The starting design is an antibody Fv that sits against a largely helical surface of the TnpV protein from Selenomonas.

Target sequence: MTEEEILHSHFGEWGSMRRDYLRRTQPEEWARMVREGIAEQYLRDYDDVVYDQFVQMTEEACRRDGVTEELKKRDVMKWIRAYNSVLAEVREILRYEVMPPIEEASM

Starting design: VH: QVQLVQSGAEVKKPGASVKVSCKASGYKFLLYPMHWVRQAPGQGLEWMGWIRPGEGKTNFAQIFQGRVTLTRDTSISTAYMDLNRLKSDDTAVYYCARGPPPFVIRSRGNMQVWGAGTTVTVSS VL: DIQMTQSPSSLSASVGDRVTITCQASQDIRKYLNWYQQQPGKAPKLLIYDATTLQTGVPSRFSGSGSGTDFTFTISSLQPEDIGTYYCQQKYSGLTFGGGTKLEIK

Predicted starting complex, target first:
């Protein structure tokens, strides 16, 4: 794929976020990944791995916070609010990991 | 099944170079850093460096700076460690080890999957 | 460079004993410390990460504690298969292994 095609493609929430991060923070590495033809595969694989982590963390947080099928049947609006709170928490943690501050990215 | 398969044993003379390969399977090769660790006979573990196969970035322990080169071939999911100007005290088992994904706050620096090791003997 | 001082360098214990190994960092590394087991003739295996968290599939007799500069690894009841060398590893700045602790069964 050309860089233009990559910029206008869908790589999911996490893959697209990572693309924009790499372009901003590691432009030489990003350019090499595009020239070598591995950028698309990297971004699709990245989104898959982070999405699986997102699902796992969401399930764990739901168990922790009592966001269950039983609650959903008893009080669906309370369930919705609790579930959205879990999603926001998990997304905040993962956003920081996908787009770390530059000083932490150098590991 | 996540696997790291290393190349076979090498016997080298002082001043030569060695290239050890590590073929990865069962996971997304581009996303996980690859570490190299060595162990001299009867000694402890010594970290040499890492490569990120996607970005192509590398980082080395200071004592290996200028002697070690880390590369990869993304088409065959294989990482390589080149060590030059070999000395007798470079005799060791050389391991590749897979690190965590690049989102690293919780898993940073973990070496979760290891190859079986490659024995490199440097003798005159 | 962060040095890791591991104690003891070797020890011998009986099956069922409580075994304790310590690791001291040359500077504050928060909880950025891992423990590995290397059985004779095998590659190292990650047991504990972030000072206290057990890696998946690791028996609960293994535990870790500490933060800052002083860390402890414990086997609550030694088993015959626990023979080997144990290493701490910091991951705060660069990567450094401790010198190792060789554990033998009496």
């Amino acid at each position: 794929m050309t860089e233009e095609e990559i910029l206008h493609s869908h790589f999911g929430e996490w893959g697209s976020m990572r693309r924009d991060y790499l372009r901003r923070t590691q432009p030489e590495e990003w350019a090499r990944m595009v020239r070598e033809g591995i950028a698309e595969q990297y971004l699709r694989d990245y989104d898959d791995v982070v999405y699986d982590q997102f699902v796992q963390m969401t399930e764990e947080a739901c168990r922790r916070d009592g966001v269950t099928e039983e609650l959903k049947k008893r009080d669906v609006m309370k369930w919705i609010r609790a579930y959205n709170s879990v999603l926001a928490e998990v997304r905040e943690i993962l956003r920081y990991e996908v787009m770390p501050p530059i000083e932490e990215a150098s590991m | 099944q996540v696997q790291l398969v290393q190349s076979g044993a090498e016997v080298k003379k002082p001043g030569a170079s060695v290239k050890v390969s590590c073929k990865a399977s069962g996971y997304k090769f581009l996303l996980y850093p690859m570490h190299w660790v060595r162990q001299a006979p009867g000694q402890g573990l010594e970290w040499m460096g890492w490569i990120r196969p996607g970005e192509g970035k590398t980082n080395f322990a200071q004592i290996f700076q200028g002697r070690v080169t880390l590369t990869r071939d993304t088409s065959i999911s294989t990482a390589y460690m080149d060590l030059n100007r070999l000395k007798s005290d470079d005799t060791a088992v050389y391991y590749c080890a897979r690190g965590p994904p690049p989102f690293v706050i919780r898993s940073r620096g973990n070496m979760q999957v290891w190859g079986a090791g490659t024995t490199v003997t440097v003798s005159s | 460079d962060i040095q890791m001082t591991q104690s003891p360098s070797s020890l011998s214990a009986s099956v069922g004993d409580r075994v304790t190994i310590t690791c001291q960092a040359s500077q504050d590394i928060r909880k950025y410390l891992n423990w590995y087991q290397q059985q004779p003739g095998k590659a190292p295996k990650l047991l504990i990460y972030d000072a206290t968290t057990l890696q998946t599939g690791v028996p609960s007799r293994f535990s870790g504690s500490g933060s800052g500069t002083d860390f402890t690894f414990t086997i609550s009841s030694l088993q015959p298969e626990d023979i080997g060398t144990y290493y701490c590893q910091q991951k705060y700045s660069g990567l450094t292994f401790g010198g190792g602790t060789k554990l033998e069964i009496k």

Numbering runs sequentially along each chain. Heavy-chain Leu30, Leu31 and Phe103 cover a patch around target Tyr42, Tyr46 and Val49, while heavy-chain Lys28, Glu55 and Arg72 form salt bridges with target Asp45, Arg18 and Glu36, respectively. All structures and binding effects here are computed, not measured. Each step modifies the reference, meaning the best design so far.

## Step 1

Heavy-chain leucine 31 and phenylalanine 103 both change to histidine. Which word fits the predicted binding, stronger or weaker?

Far weaker. The original side chains share target Tyr46 and Val49, and the variant has no reliable pose. Histidine may be too polar for this patch, though neither substitution is tested alone.

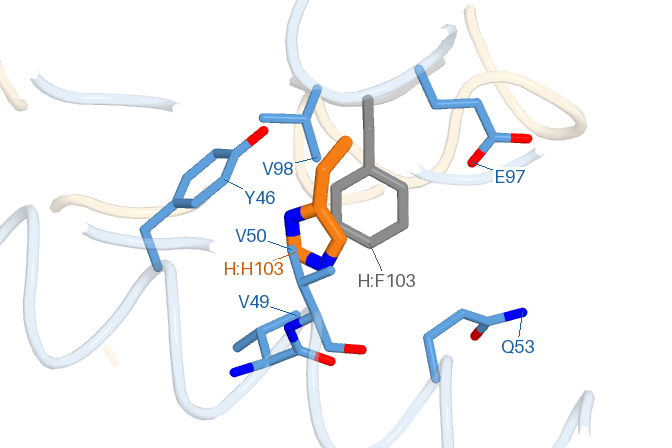
Heavy-chain phenylalanine 103 (gray) to histidine (orange), overlaid on the reference pose, with target residues including Tyr46 and Val49 in blue. The close-ups each come from a single predicted structure, whose polar contacts are dashed; the text goes by what most predictions agree on, which may be fewer bonds.

## Step 2

Do heavy-chain glycine 56 to leucine and arginine 108 to serine give a stronger or weaker predicted binder?

Much weaker. In the reference, Gly56 grazes target Arg32 and Arg108 lies against target Met107. The variant cannot be placed with confidence, so crowding by leucine is only a possibility.

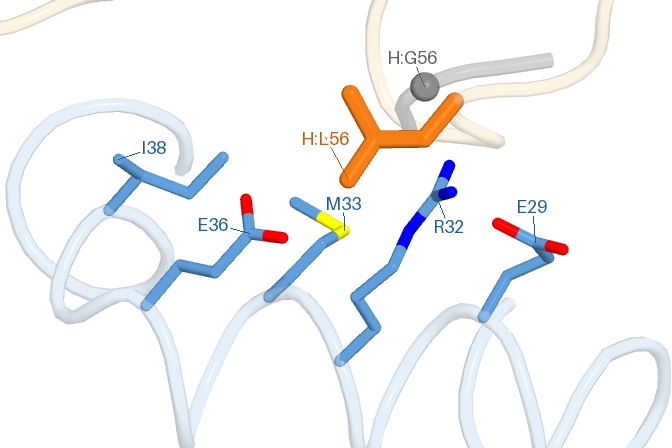
Heavy-chain glycine 56 to leucine, with target Glu29, Arg32 and Met33.

## Step 3

Give a verdict on heavy-chain leucine 30 to glutamate with arginine 108 to phenylalanine: is modelled binding tighter, looser or the same?

Far looser. Leu30 normally rests on target Ile38, Gln41 and Tyr42, and Arg108 on target Met107. No dependable pose emerges, perhaps because a charge is costly on that mostly nonpolar leucine site.

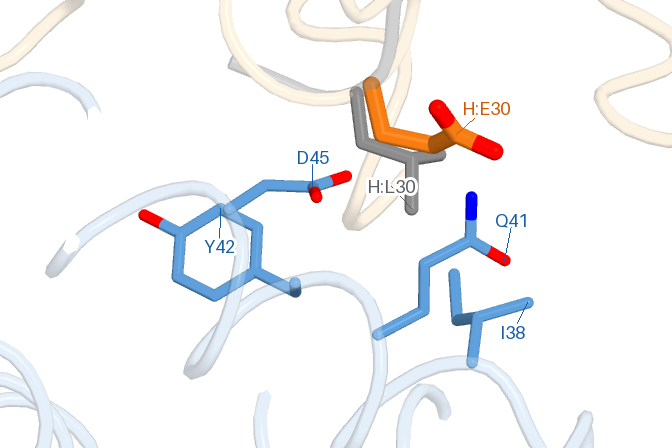
Heavy-chain leucine 30 to glutamate, overlaid on the reference pose by target Ile38, Gln41 and Tyr42.

## Step 4

Pick the prediction for heavy-chain lysine 57 to tryptophan with isoleucine 105 to asparagine: stronger or weaker binding?

Weaker. Position 57 trades target Glu29 for Gln26 and Ala105, and position 105 trades target Tyr96 for a backbone hydrogen bond with Glu97. Heavy-chain Arg72 also loses its salt bridge, and the new contacts apparently fail to compensate.

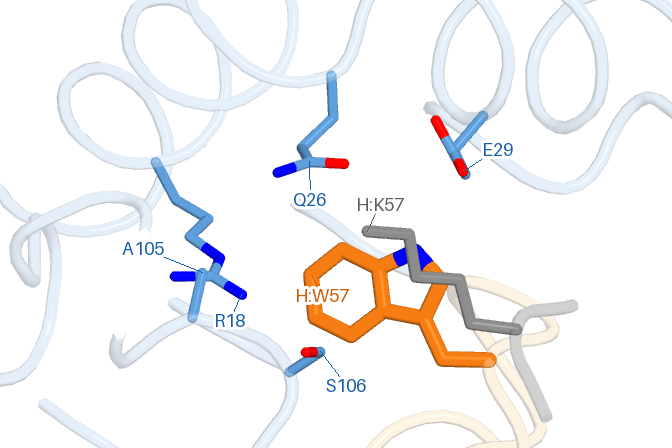
Heavy-chain lysine 57 to tryptophan, with target Gln26, Glu29 and Ala105.

## Step 5

With heavy-chain lysine 28 to tyrosine and tyrosine 32 to glutamine, is the binder expected to be stronger or weaker?

Much weaker. Tyrosine cannot reproduce the Lys28 salt bridge to target Asp45, whereas Tyr32 only brushes target Val49. The lost charge is the likelier cause, but there is no trustworthy pose to check.

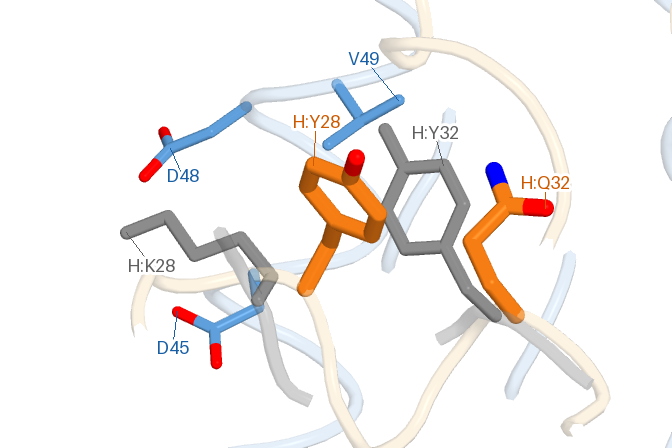
Heavy-chain lysine 28 to tyrosine and tyrosine 32 to glutamine, overlaid on the reference pose by target Asp45 and Val49.

## Step 6

Is computed binding tighter, looser or unchanged after heavy-chain glycine 56 to phenylalanine and proline 101 to arginine?

Far looser. Gly56 sits by target Arg32, Pro101 has no lasting contact, and the variant's placement is uncertain. This second setback with a bulky residue at 56 suggests limited room there.

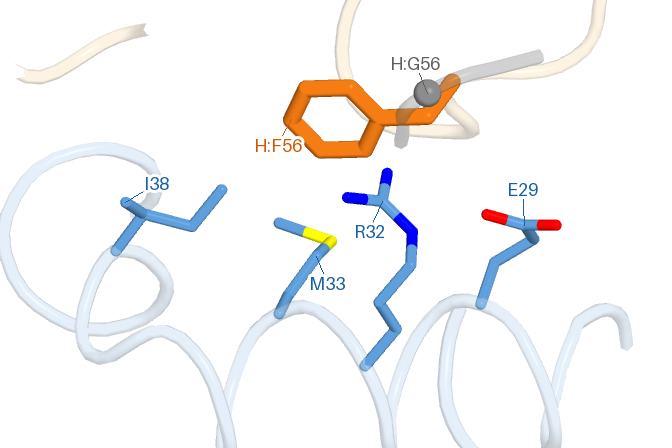
Heavy-chain glycine 56 to phenylalanine, with target Arg32 and Met33.

## Step 7

Stronger or weaker: which describes predicted binding after heavy-chain leucine 30 to valine and asparagine 59 to aspartate?

Far weaker. Valine may be too short to cover target Ile38 and Tyr42 as leucine does. Asn59 has no stable contact, but aspartate adds negative charge against an acidic target. Without a credible pose, both explanations remain open.

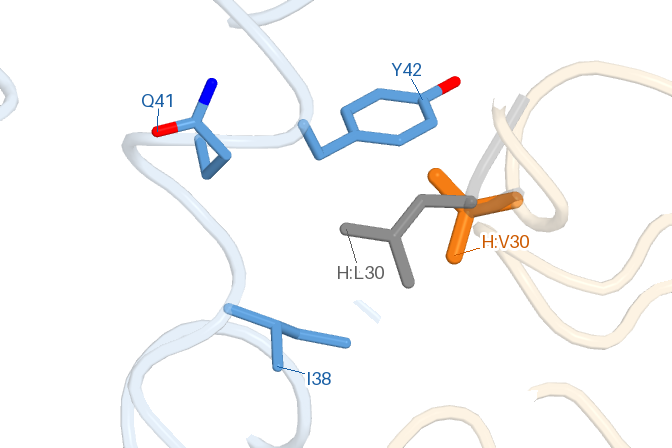
Heavy-chain leucine 30 to valine, with target Ile38, Gln41 and Tyr42.

## Step 8

Does changing heavy-chain glycines 54 and 56 to leucine make a stronger or weaker binder in the model?

Much weaker. Gly54 skims target Met33, Ile38 and Tyr42, and Gly56 skims target Arg32. The variant finds no convincing pose. This loop may need glycine's small size or backbone freedom.

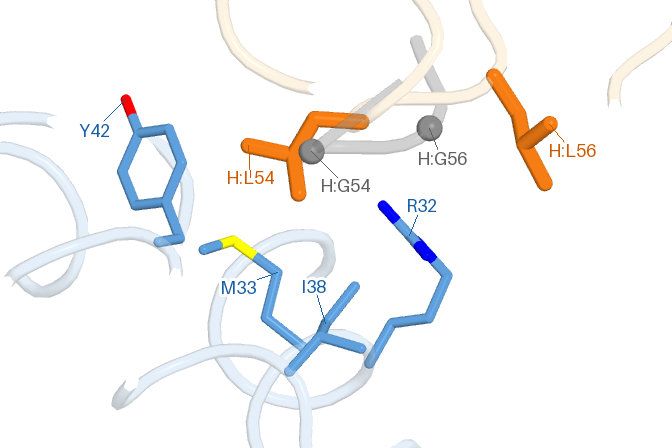
Heavy-chain glycines 54 and 56 to leucine, with target Arg32, Met33, Ile38 and Tyr42.

## Step 9

Judge heavy-chain proline 101 to leucine with valine 104 to serine: tighter, looser or the same predicted binding?

Tighter. Neither original residue holds a contact, whereas Leu101 lightly touches target Val49 and Gln53, and Ser104 just reaches target Glu97. Such faint contacts hardly explain the gain, although removing proline may let the loop settle differently. Both substitutions enter the reference.

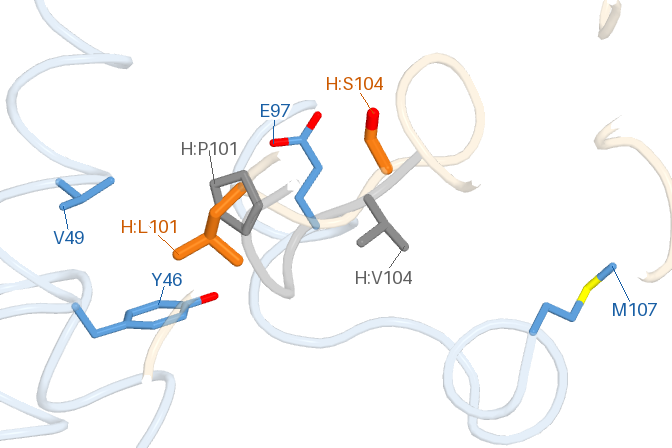
Heavy-chain proline 101 to leucine and valine 104 to serine, with target Val49 and Glu97.

## Step 10

Choose a word for modelled binding after heavy-chain arginine 52 and lysine 57 change to tyrosine: stronger or weaker?

Far weaker. Position 52 loses its hydrogen bond to the target Ala105 backbone. Position 57 exchanges a salt bridge with target Glu29 for glancing contacts. Long, positive side chains probably suit this acidic target better.

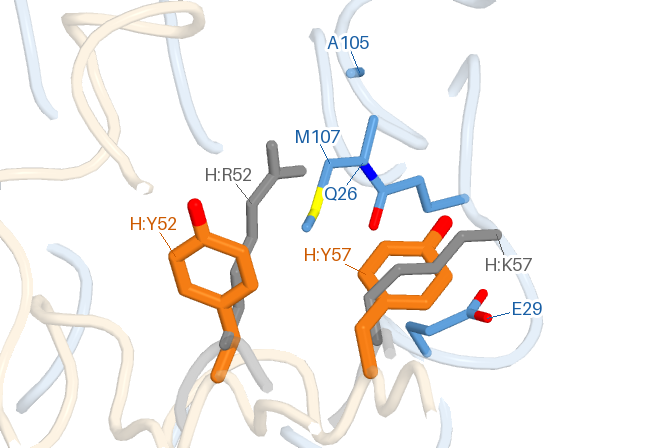
Heavy-chain arginine 52 and lysine 57 to tyrosine, with target Glu29 and Ala105.

## Step 11

Is a variant with heavy-chain glycine 54 to alanine and isoleucine 105 to phenylalanine predicted to be stronger or weaker than the reference?

Weaker. Light touches become fuller packing, Ala54 on target Met33 and Tyr42, and Phe105 on target Tyr96 and Glu104. Meanwhile heavy-chain Thr74 leaves target Ile38. Added packing need not mean a better fit.

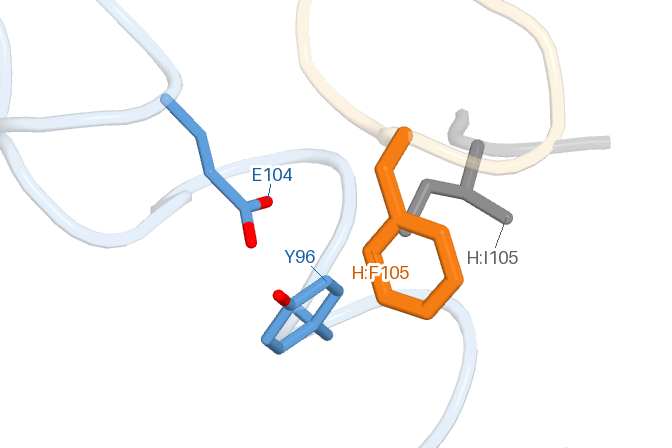
Heavy-chain isoleucine 105 to phenylalanine, with target Tyr96 and Glu104.

## Step 12

What is the computed verdict on heavy-chain glycine 54 to proline with glutamate 55 to alanine: tighter, looser or the same?

Looser. Pro54 presses more fully on target Met33 and Tyr42. Ala55 keeps contact with target Glu29 but gives up the Arg18 salt bridge, the Leu22 packing and the backbone hydrogen bond to Arg32, plausibly the greater cost.

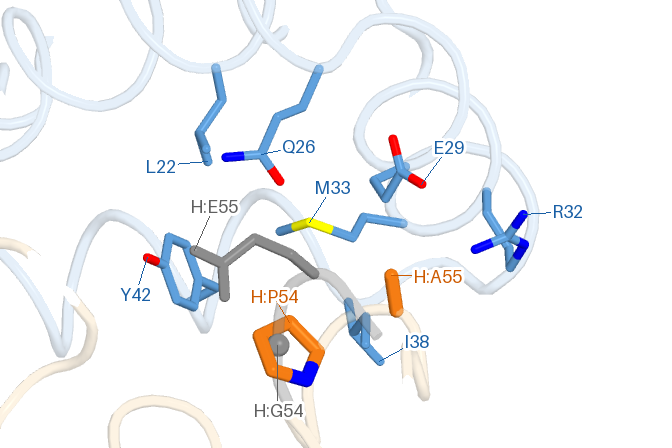
Heavy-chain glycine 54 to proline and glutamate 55 to alanine, with target Leu22, Glu29, Met33 and Tyr42.

## Step 13

Which word suits expected binding after heavy-chain proline 102 to glycine and arginine 106 to phenylalanine, stronger or weaker?

Stronger. Phe106 settles against target Tyr96, where arginine had no regular partner. Position 102 still only grazes target Glu97, but its flexibility may help its neighbours: heavy-chain Leu101 now packs against target Val49 and Val50, and heavy-chain Phe103 gains a backbone hydrogen bond with target Glu97. Both substitutions carry forward.

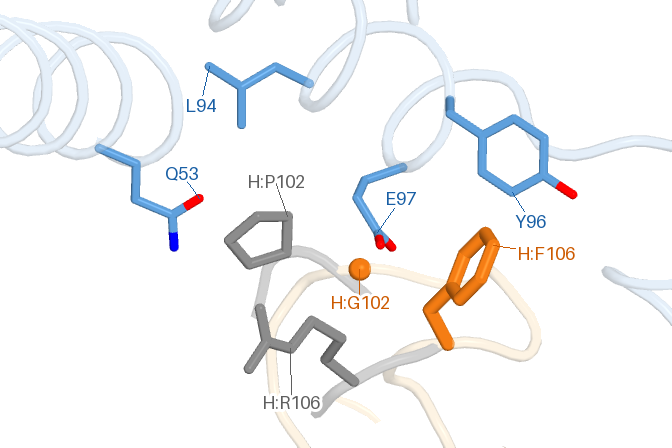
Heavy-chain proline 102 to glycine and arginine 106 to phenylalanine, with target Tyr96 and Glu97.

## Step 14

Do heavy-chain glutamate 55 to aspartate and serine 104 to tyrosine yield a stronger or weaker predicted binder?

Much weaker. In the reference, Glu55 pairs with target Arg18, while Ser104 touches target Tyr96 and hydrogen-bonds to Glu97. Aspartate may fall short and tyrosine may not fit, but the variant's pose is too uncertain to tell.

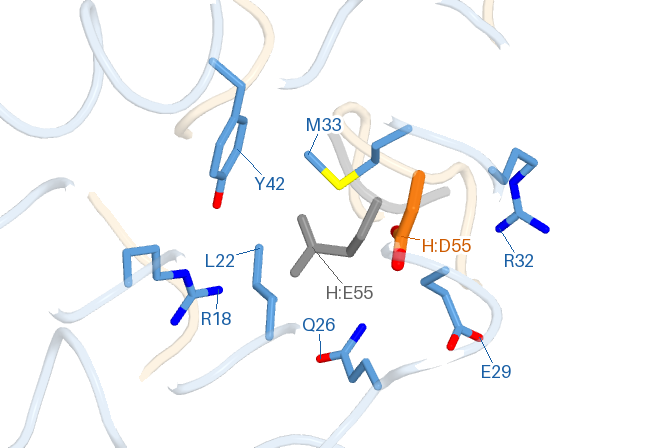
Heavy-chain glutamate 55 to aspartate, overlaid on the reference pose by target Arg18, Leu22 and Arg32.

## Step 15

Tighter, looser or the same: how does modelled binding respond to heavy-chain asparagine 59 to alanine with glycine 102 to leucine?

Far looser. Alanine drops the hydrogen bond that Asn59 now makes to the target Met107 backbone. Leu102 packs against target Gln53 and Glu97, but heavy-chain Leu101 loses target Val50, and heavy-chain Ser104 and Phe106 lose target Tyr96, suggesting a displaced loop.

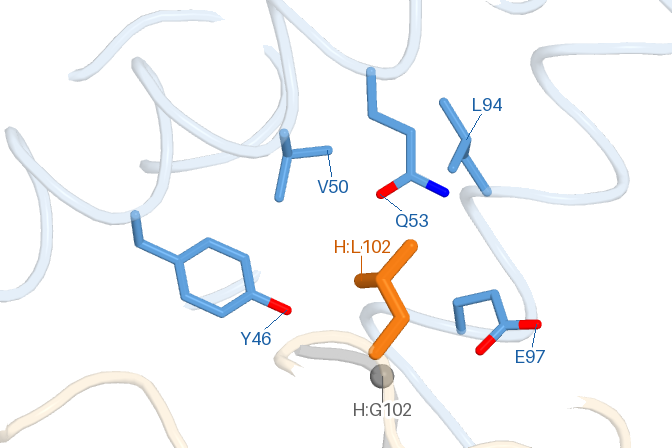
Heavy-chain glycine 102 to leucine, with target Val50, Gln53 and Glu97.

## Step 16

Pick the prediction for heavy-chain leucine 31 to phenylalanine with arginine 52 to glutamine: stronger or weaker binding?

Far weaker. Phe31 keeps leucine's partners, and position 52 has no persistent contact in either design. The larger ring may shift its neighbours, since heavy-chain Lys28 and Leu30 stop packing against target Asp45 and Ile38, respectively.

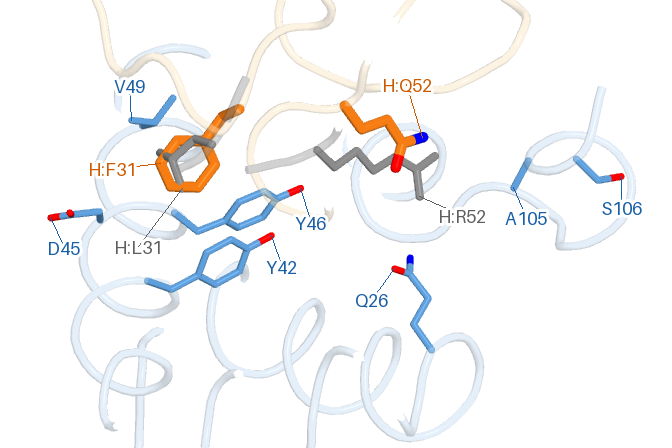
Heavy-chain leucine 31 to phenylalanine and arginine 52 to glutamine, with target Tyr42, Tyr46 and Ala105.

## Step 17

After heavy-chain isoleucine 105 to phenylalanine and arginine 108 to serine, is the binder computed to be stronger or weaker?

Weaker. Position 105 stays on target Glu104, but serine loses arginine's hydrogen bond to that residue's backbone and most of its contact with target Met107. Arginine's reach may matter, though the paired substitutions leave this unproven.

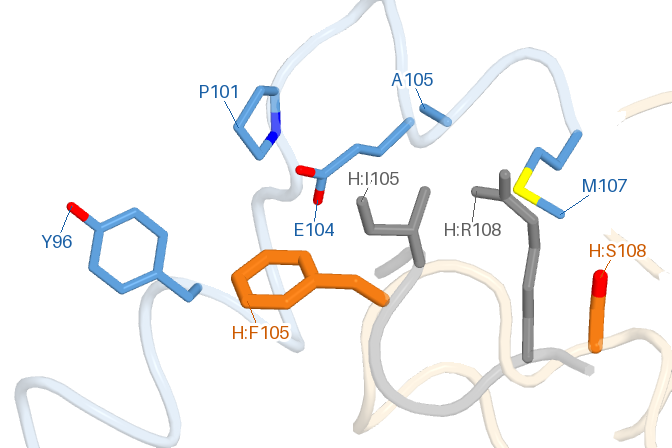
Heavy-chain isoleucine 105 to phenylalanine and arginine 108 to serine, with target Glu104 and Met107.

## Step 18

Give a verdict on heavy-chain phenylalanine 103 to leucine with light-chain tyrosine 32 to phenylalanine: is predicted binding tighter, looser or the same?

Tighter. Position 103 keeps its backbone hydrogen bond with target Glu97, and the light-chain residue has no sustained contact before or after. Heavy-chain Trp50 gains packing against target Ser106, but the contacts offer no clear explanation. Both substitutions are kept.

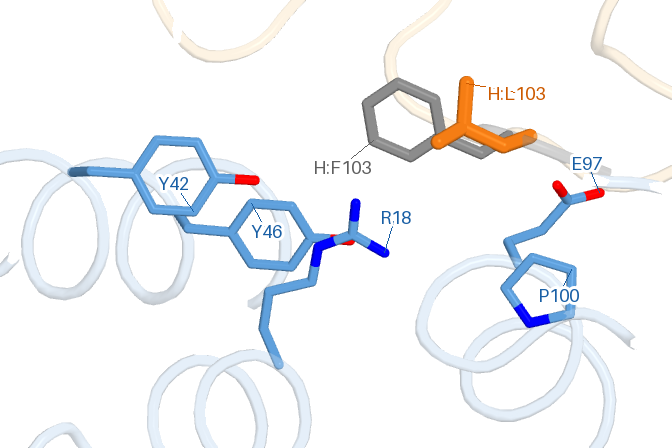
Heavy-chain phenylalanine 103 to leucine, with target Tyr46, Glu97 and Pro100.

## What the target wants

The best design combines steps 9, 13 and 18 and is predicted to bind far better than the start, with a confidently modelled interface.

Final design: VH: QVQLVQSGAEVKKPGASVKVSCKASGYKFLLYPMHWVRQAPGQGLEWMGWIRPGEGKTNFAQIFQGRVTLTRDTSISTAYMDLNRLKSDDTAVYYCARGPLGLSIFSRGNMQVWGAGTTVTVSS VL: DIQMTQSPSSLSASVGDRVTITCQASQDIRKFLNWYQQQPGKAPKLLIYDATTLQTGVPSRFSGSGSGTDFTFTISSLQPEDIGTYYCQQKYSGLTFGGGTKLEIK

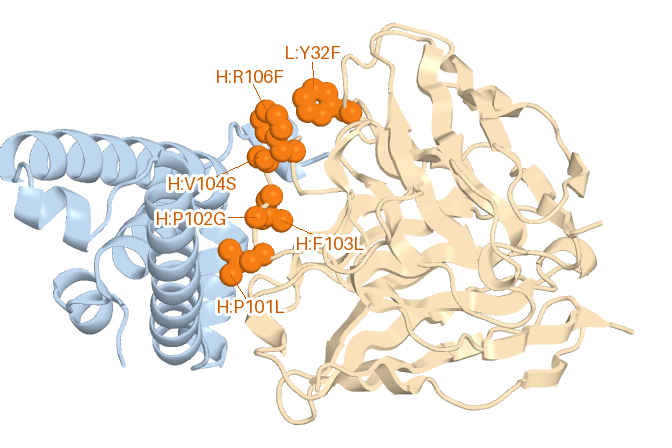
The final complex, with the target pale blue, the binder pale orange and side chains changed from the start as orange spheres.

The predictions favor an interface carried by the heavy chain, although paired substitutions make each position's role an inference. Leucines at 30, 31 and 101 cover target Ile38, Tyr42, Tyr46, Val49 and Val50. Around them, heavy-chain Lys28, Glu55 and Arg72 supply opposite charges for target Asp45, Arg18 and Glu36. Target Tyr96 and Glu97 suit a flexible heavy-chain Gly102, a small, polar Ser104 and an aromatic Phe106. Heavy-chain Arg52, Asn59 and Arg108 offer hydrogen bonds to the backbone near the target's C-terminus.

The predictions disfavor added bulk at heavy-chain 54, 56 and 102, polar or resized replacements for leucines 30 and 31, phenylalanine or asparagine at 105, and shortening or neutralizing the side chains that form salt bridges.